# Nanobody recognition of a molybdopterin synthase sulfur carrier subunit: effects of sequence edits at the interface

## Starting design

The target is the molybdopterin synthase sulfur carrier subunit from a Clostridiales bacterium, a small protein of the pathway that builds the molybdenum cofactor. The binder is a nanobody of 125 residues. Both chains are numbered sequentially from the first residue shown, so the nanobody positions do not follow an antibody numbering scheme.

Target sequence: MVKTGETKVLKVSGPEGGKRLRFLTVTLSLYAGLDRHLSSPARGPLTVEVQQGLRVADVLEDLRVPREEVKVVIVNHRLTGLDHVLADGDRVAVFPTVAGG

Starting nanobody sequence: QVQLVESGGGSVQAGGSLRLSCVASGDTFSLFVMGWFRQAPGKEREGVAALNKVTGSTYYADSVKGRFTVSLDNAKNTVYLQMNSLKPEDTALYYCAASRRPVIVYLLPGLYNYWGQGTQVTVSA

Predicted complex (target, then binder):
Amino acid sequence: MVKTGETKVLKVSGPEGGKRLRFLTVTLSLYAGLDRHLSSPARGPLTVEVQQGLRVADVLEDLRVPREEVKVVIVNHRLTGLDHVLADGDRVAVFPTVAGG
Amino acid sequence: QVQLVESGGGSVQAGGSLRLSCVASGDTFSLFVMGWFRQAPGKEREGVAALNKVTGSTYYADSVKGRFTVSLDNAKNTVYLQMNSLKPEDTALYYCAASRRPVIVYLLPGLYNYWGQGTQVTVSA
């Protein structure tokens, strides 16, 4: 189903073979100090627009959050993983490897 | 390389309006987001408004919601910031910025690739 209020496709010049470029909006929360990897301090959930087709891992890589520091990925209140392909409106929470005592 | 040129800054009394323009030139295809940031003397640069060129989506800082409007003229690669009901607190150097990254966090300045030189906005009481 096409969302009428958010369906806007911009033709992007370049060698991509003519496919339409689409962005999705997700909410990303980086917990327990994971946000320290961002180039500027961030507080609370981030509104992130991502190209369609990206996985959680791709977003974290672009934001320079090391994959090895990630232990738990929750999407929409469900335990998920770094390989989850993002959908519009996803609420993503990412938690680090907690140094067990 | 991309060049961003701002214009439209100036001095105005509180309650007034200004419209800033930012023209992008150079290798501008694949720019996905254009936005406005501002920095007052002695303060950190803060995000004001941004627009996703692909979707038309907009985002505003809470301090400017309802007063400022960002818009895009795709044909001219120009983004505008219409600033209404200006307050002395809006006094700052305003920067245009753009990003071609596949991941966009609105108003987070470190994720923007390209920056203009800035245009001064001064709002007197």

All structures and binding outcomes described here come from computation, not from the laboratory, and none should be taken as an experimental result.

In the starting model, CDR3 runs alongside a target strand. Binder residues P102 and I104 form backbone-to-backbone hydrogen bonds with target Q51 and E49. Around this pairing, V103 packs against target V50, V59, D62 and L63, V105 packs against V48, and R101 forms a salt bridge with D62. Further along CDR3, L108 rests on L38 and S40, and the backbone of G110 hydrogen-bonds to S39. F32 in CDR1 and V54 in CDR2 cover a greasy patch that includes target L21 and F23, while N52 in CDR2 hydrogen-bonds to E49. This design is the first current lead.

## 1. P109D

The first edit replaces P109, late in CDR3, with aspartate. The proline makes only slight contact with target S40. Variant P109D is predicted to have lower target affinity than the current lead, which stays as it is. The position of D109 cannot be modelled with confidence, so the contacts do not explain the loss. One possibility is that exchanging a rigid proline for a flexible, charged residue unsettles the loop.

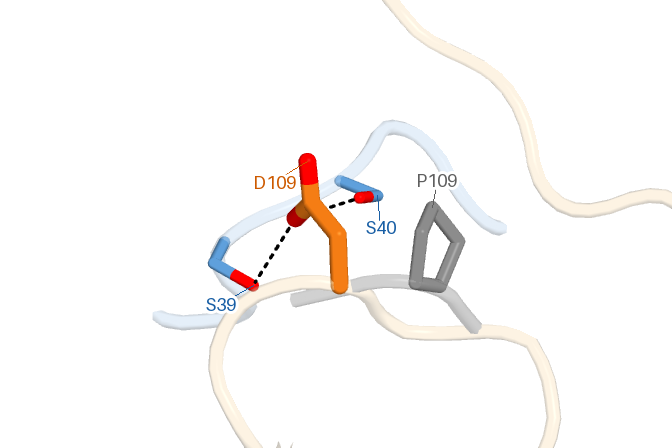
Close-up of P109D, with the old side chain in gray, the new one in orange and target residues S39 and S40 in blue. Each close-up shows one of several predicted models, with close polar atoms joined by dashes; the description keeps to bonds found in a majority of the models.

## 2. I104W

This round edits I104, in the middle of CDR3. Its side chain packs on target F23 and E49, and its backbone pairs with that of E49. The predicted affinity conferred by I104W trails that of the current lead, and I104 is kept. No reliable placement emerges for W104. The likely problem is size: tryptophan is much bulkier than isoleucine, and this residue sits close against the target strand.

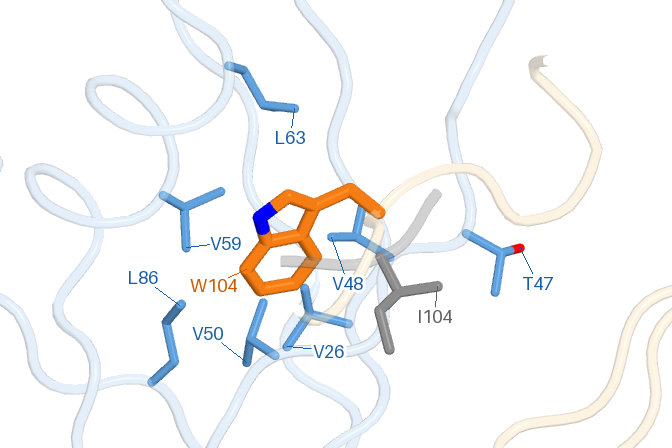
Close-up of I104W laid onto the earlier design's pose, with target residues including T47, V48, V50, V59 and L63.

## 3. V103I

Next to I104, V103 packs on target V50, V59, D62 and L63, bridging strand and helix. The edit to isoleucine adds a single carbon. The V103I variant probably binds less strongly than the current lead, so valine remains. The model is unsure how I103 sits, which leaves the cause open, though a snug site with little spare room would fit the result.

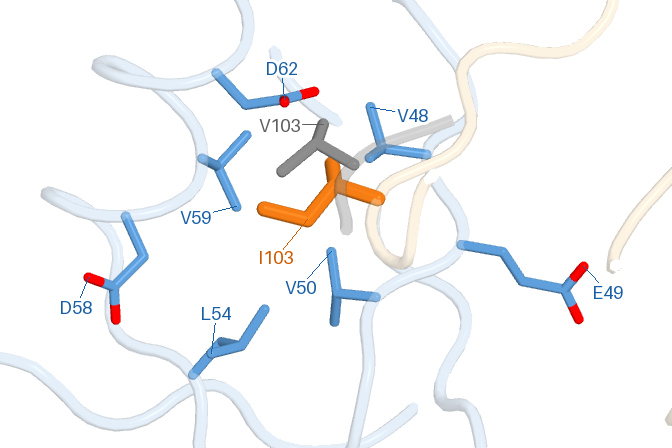
Close-up of V103I, with target residues including V50, L54, D58, V59 and D62.

## 4. T55S/L108I

Two edits arrive together. In CDR2, T55 packs on target F23 and becomes serine; in CDR3, L108 packs on L38 and S40 and becomes isoleucine. Variant T55S/L108I is predicted to have higher target affinity than the current lead, and both edits are carried forward. S55 now hydrogen-bonds to target E49, while I108 makes light contact with L38, S39, S40 and L46. V103 no longer packs on V50. The new polar contact at E49 may help, but the pair is not tested separately, so neither edit can claim the gain.

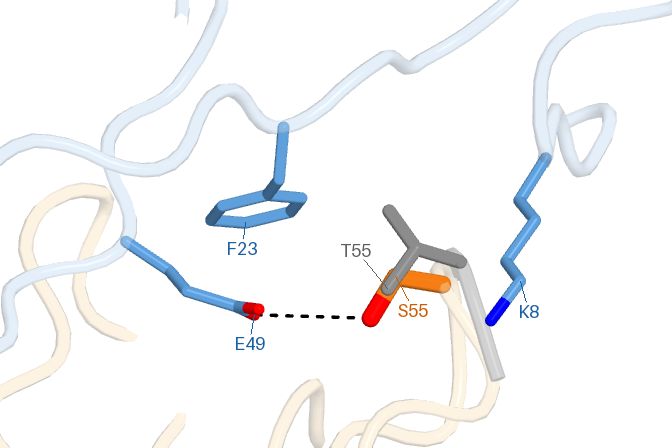
Close-up of T55S, with target residues K8, F23 and E49.

## 5. Y106F

Y106, in CDR3, both hydrogen-bonds to target E49 and packs against it. The edit to phenylalanine removes the hydroxyl and keeps the ring. The predicted affinity conferred by Y106F exceeds that of the current lead, and F106 is carried forward. The ring still packs on E49, but the hydrogen bond is gone. That bond apparently contributes little here, perhaps because the hydroxyl pays a price for leaving water.

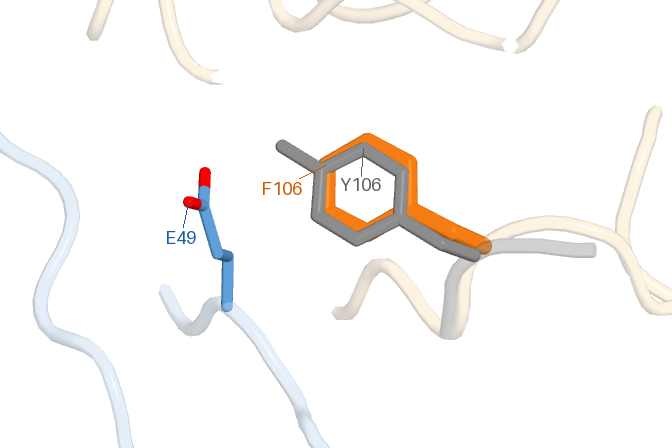
Close-up of Y106F, with target residue E49.

## 6. I104M

Position 104 is edited again, this time to methionine. In the current lead, I104 packs on target F23 and holds the backbone pairing with E49. The I104M variant probably binds much less strongly than the current lead, so isoleucine stays. M104 has no dependable modelled position. Methionine is also hydrophobic, so greasiness alone does not seem to be enough; its longer, more flexible chain may fill the site less well than compact, branched isoleucine.

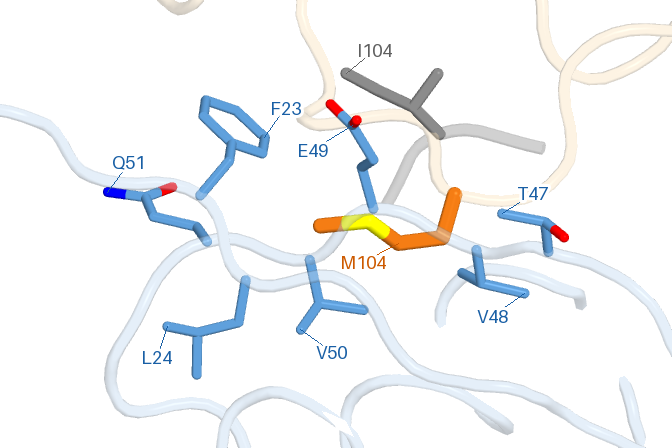
Close-up of I104M laid onto the earlier design's pose, with target residues including F23, V48, E49 and V50.

## 7. L107H/P109E

Two more CDR3 edits are made together. L107 has no steady contact with the target and becomes histidine; P109 touches S39 only lightly and becomes glutamate. Variant L107H/P109E is predicted to have higher target affinity than the current lead, and both edits are carried forward. The modelled contacts change little: H107 grazes L46, and E109 still just reaches S39. They do not account for the gain, and the two edits cannot be told apart. Polar side chains may simply suit this lightly packed stretch better than a greasy leucine and a proline.

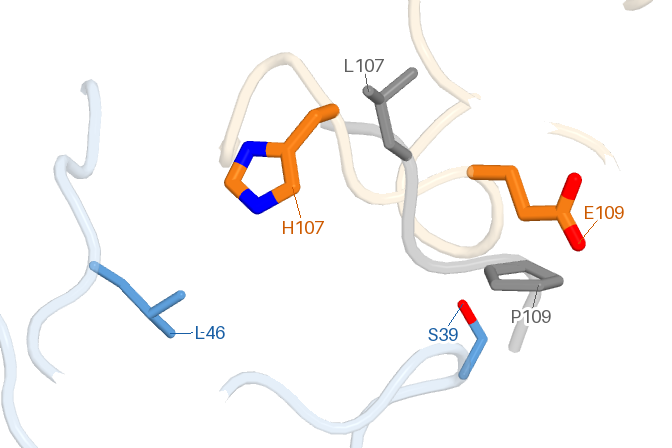
Close-up of L107H/P109E, with target residues S39 and L46.

## 8. P102V

P102, near the start of CDR3, pairs through its backbone with target Q51 and packs on Q51 and L54. The edit puts valine in its place. The predicted affinity conferred by P102V roughly equals that of the current lead, which is left unchanged. V102 keeps the backbone pairing and the packing on Q51 but loses L54. The retained backbone bond probably matters more here than the side chain's touch on L54.

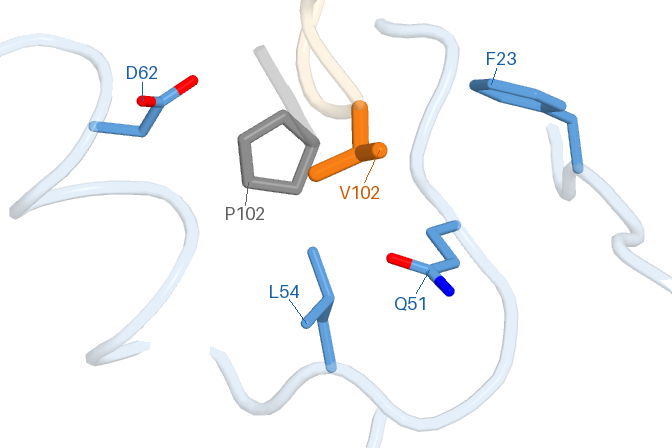
Close-up of P102V, with target residues F23, Q51, L54 and D62.

## 9. V103E

V103, which now packs on target V59, D62 and L63, is edited to glutamate. The V103E variant probably binds far less strongly than the current lead, and valine stays. The prediction gives no trustworthy position for E103. A charged side chain is a poor match for hydrophobic V59 and L63, and its negative charge would also be repelled by D62.

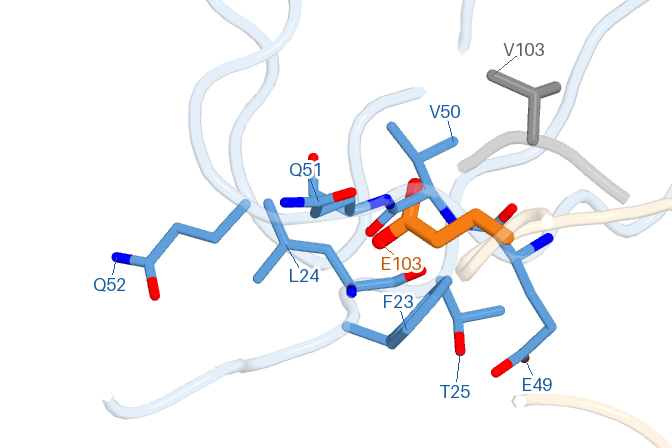
Close-up of V103E laid onto the earlier design's pose, with target residues including F23, E49, V50 and Q51.

## 10. V105L/G110K

This round joins two CDR3 edits. V105 packs on target L46 and V48 and becomes leucine; G110, whose backbone hydrogen-bonds to S39, becomes lysine. Variant V105L/G110K is predicted to have lower target affinity than the current lead, and neither edit is kept. L105 holds L46 but loses V48. K110 packs on L38, and its side chain hydrogen-bonds to the backbone of H37 and L63, yet the backbone bond to S39 disappears. The new lysine contacts evidently do not make up for what is lost, although the share of each edit is unknown.

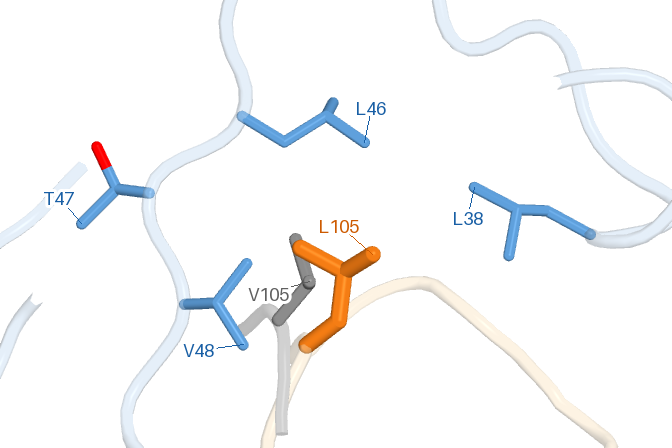
Close-up of V105L, with target residues L38, L46, T47 and V48.

## 11. V54W

In CDR2, V54 packs on target V12, L21 and F23. The edit replaces it with tryptophan. The predicted affinity conferred by V54W trails that of the current lead, so V54 is retained. W54 makes only glancing contact with F23, the whole binder shifts, and F32 gives up its packing on L21. The large ring system is probably too bulky for the space that valine fills.

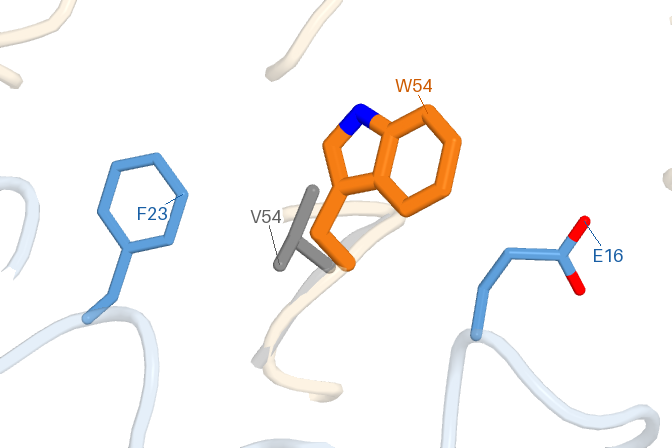
Close-up of V54W with the old binder laid onto the new pose, showing target residues E16 and F23.

## 12. N52K/V103K

Two lysines are introduced at once. N52, in CDR2, hydrogen-bonds to target E49; V103 packs on V59, D62 and L63. The N52K/V103K variant probably binds far less strongly than the current lead, which does not change. Neither lysine can be placed with confidence. On charge alone, each could be drawn to a nearby acid, E49 or D62, so attraction is evidently not sufficient. Placing a charge at 103, among hydrophobic neighbours, is a plausible cause, but the edits are not separated.

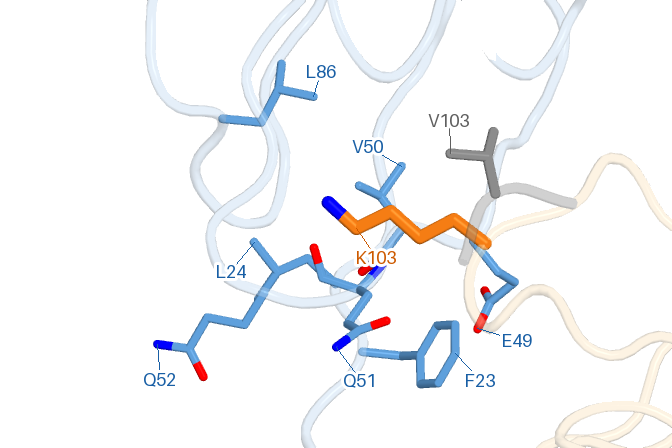
Close-up of V103K laid onto the earlier design's pose, with target residues including F23, E49, V50 and Q51.

## 13. G110S

G110 is edited again, now to serine. Its backbone hydrogen-bonds to target S39. Variant G110S is predicted to have higher target affinity than the current lead, and S110 is carried forward. The backbone bond to S39 survives, a further hydrogen bond to S39 appears, and S110 packs on R64. A small polar side chain seems able to add contacts here without disturbing the existing one.

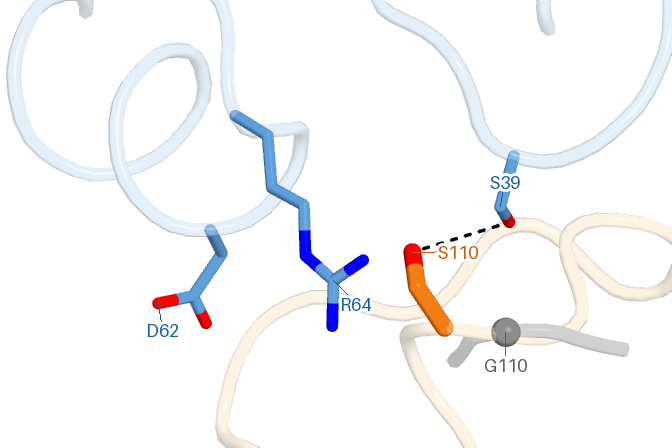
Close-up of G110S, with target residues S39, D62 and R64.

## 14. E109Q

The backbone of E109 now hydrogen-bonds to target S39 and S40. The edit to glutamine removes the negative charge and nearly preserves the shape. The predicted affinity conferred by E109Q is about equal to that of the current lead, and glutamate stays. Both backbone bonds remain, which suggests that the charge itself counts for little.

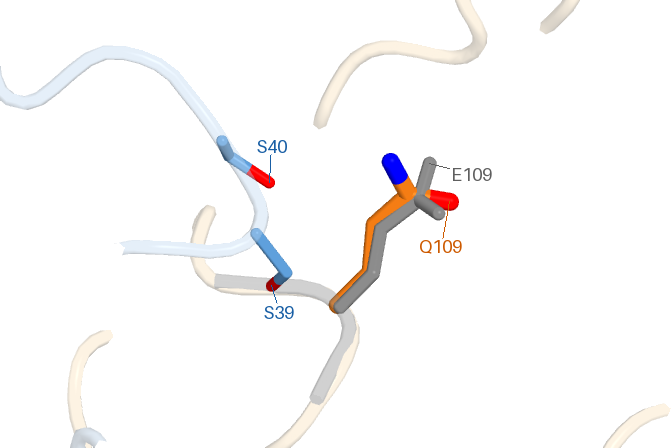
Close-up of E109Q, with target residues S39 and S40.

## 15. P102L

P102 still pairs with target Q51 through its backbone and packs on Q51 and L54. This edit tries leucine. The P102L variant probably binds about as strongly as the current lead, which keeps its proline. L102 retains the pairing and the packing on Q51 but, like valine before it, loses L54. Once more, the side chain appears to matter less than the backbone bond.

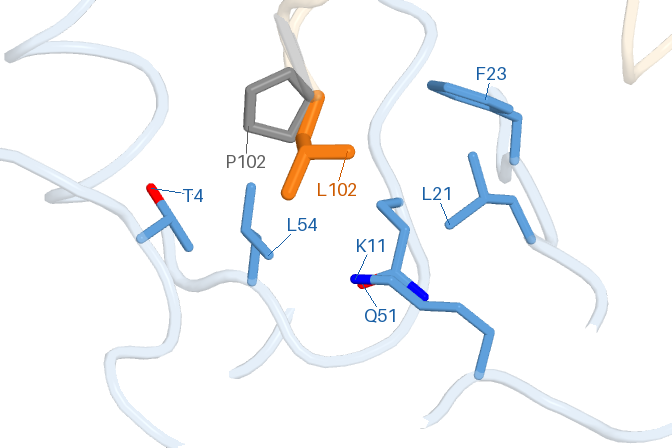
Close-up of P102L with the old binder laid onto the new pose, showing target residues including L21, F23, Q51 and L54.

## 16. I104E

I104, whose steady contact is now the backbone pairing with target E49, is edited to glutamate. Variant I104E is predicted to have far lower target affinity than the current lead, and isoleucine remains. E104 has no position the model supports. Putting a negative charge beside E49 invites repulsion, a likely contributor to the loss.

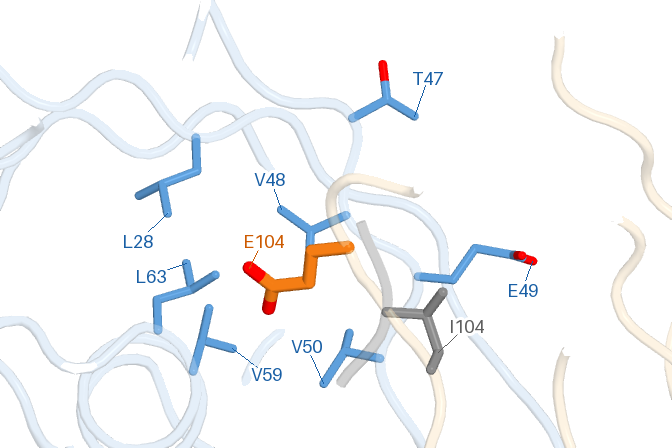
Close-up of I104E laid onto the earlier design's pose, with target residues including V48, E49, V50, V59 and L63.

## 17. V103A/I104T

Both central CDR3 residues change together. V103 packs on target V59 and D62 and becomes alanine; I104 pairs with the backbone of E49 and becomes threonine. The predicted affinity conferred by V103A/I104T trails far behind that of the current lead, and neither edit is kept. A103 still packs on V59 and D62 and gains a backbone hydrogen bond to D62, while T104 keeps its pairing. The binder shifts, however, and S55 and Y59 lose their hydrogen bonds to E49. Less hydrophobic bulk at the centre may loosen the fit, though the pair hides which edit matters more.

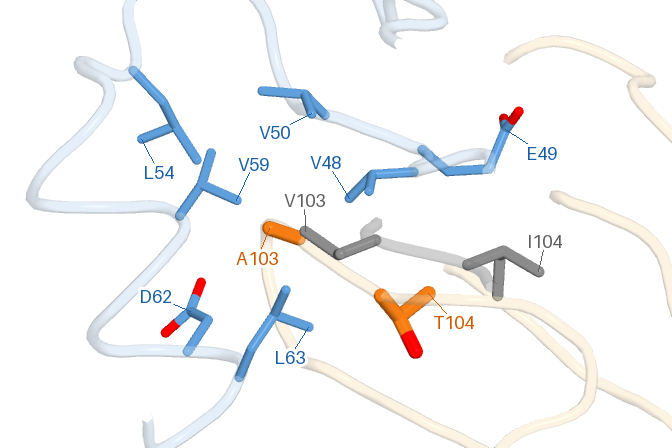
Close-up of V103A/I104T, with target residues including E49, V50, V59, D62 and L63.

## 18. N52R/E109L

N52 hydrogen-bonds to target E49 and packs on it; it becomes arginine. E109, with backbone hydrogen bonds to S39 and S40, becomes leucine. The N52R/E109L variant probably binds far less strongly than the current lead, which is unchanged. R52 does form a salt bridge with E49 and packs on F23 and E49. But the pose moves, V54 loses L21 and F23, S55 loses E49, and L109 only brushes S39. The salt bridge seems too costly if it displaces its neighbours, although E109L may share the blame.

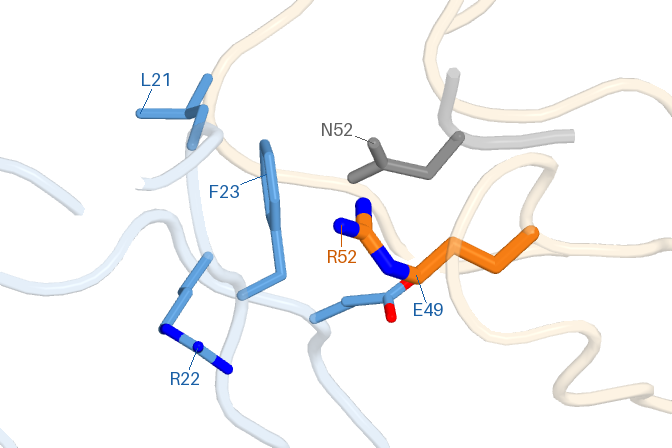
Close-up of N52R, with target residues L21, R22, F23 and E49.

## Final design

The overall best is the lead set by G110S. It carries T55S, Y106F, L107H, L108I, P109E and G110S, and its predicted affinity is far higher than that of the starting design.

Final nanobody sequence: QVQLVESGGGSVQAGGSLRLSCVASGDTFSLFVMGWFRQAPGKEREGVAALNKVSGSTYYADSVKGRFTVSLDNAKNTVYLQMNSLKPEDTALYYCAASRRPVIVFHIESLYNYWGQGTQVTVSA

Its modelled interface is confident. N52, S55 and Y59 all hydrogen-bond to target E49, the CDR3 backbone pairs with E49 and Q51, and R101 keeps its salt bridge with D62. H107, E109 and S110 hydrogen-bond along the target's S39 to P41 loop.

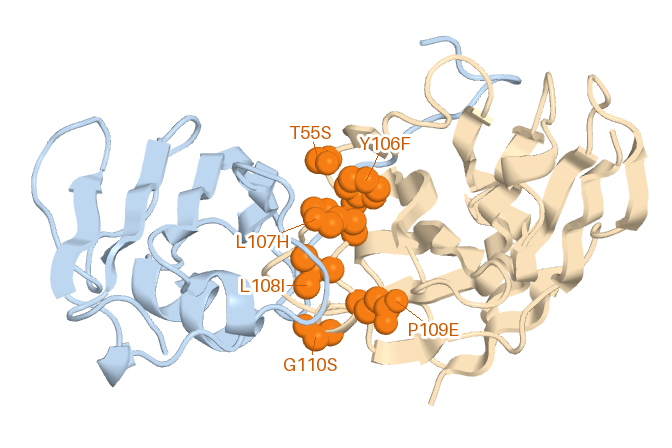
The whole final complex, with the target in pale blue, the binder in pale orange and the side chains that differ from the start as orange spheres.

## What this target wants from a binder

The predictions favor a CDR3 that pairs with the target strand at E49 and Q51 and carries compact, branched hydrophobic residues at its centre. Position 104 favors isoleucine: tryptophan, methionine and glutamate all fare worse, as does threonine when combined with V103A. Position 103 favors valine. Isoleucine and glutamate lose there, and lysine and alanine lose in pairs. Position 102 is more forgiving, since proline, valine and leucine perform alike while the backbone bond to Q51 holds.

Against target L21 and F23, the predictions favor a modest side chain such as V54 over tryptophan. Near E49, they favor small polar groups, N52 and S55, although the support for S55 comes from a paired edit. Lysine and arginine at 52 appear only in losing pairs, so their harm is likely rather than proven. At 106, a plain aromatic ring is preferred to tyrosine.

Facing the S39 to P41 loop, backbone hydrogen bonds and small or polar side chains do well. Serine suits 110, while lysine there loses alongside V105L. At 109, glutamate and glutamine are interchangeable, but aspartate loses in the starting background and leucine loses alongside N52R. The main things to avoid are bulk at 54 and 104, charge at 103 and 104, and any new contact gained by shifting the whole binder.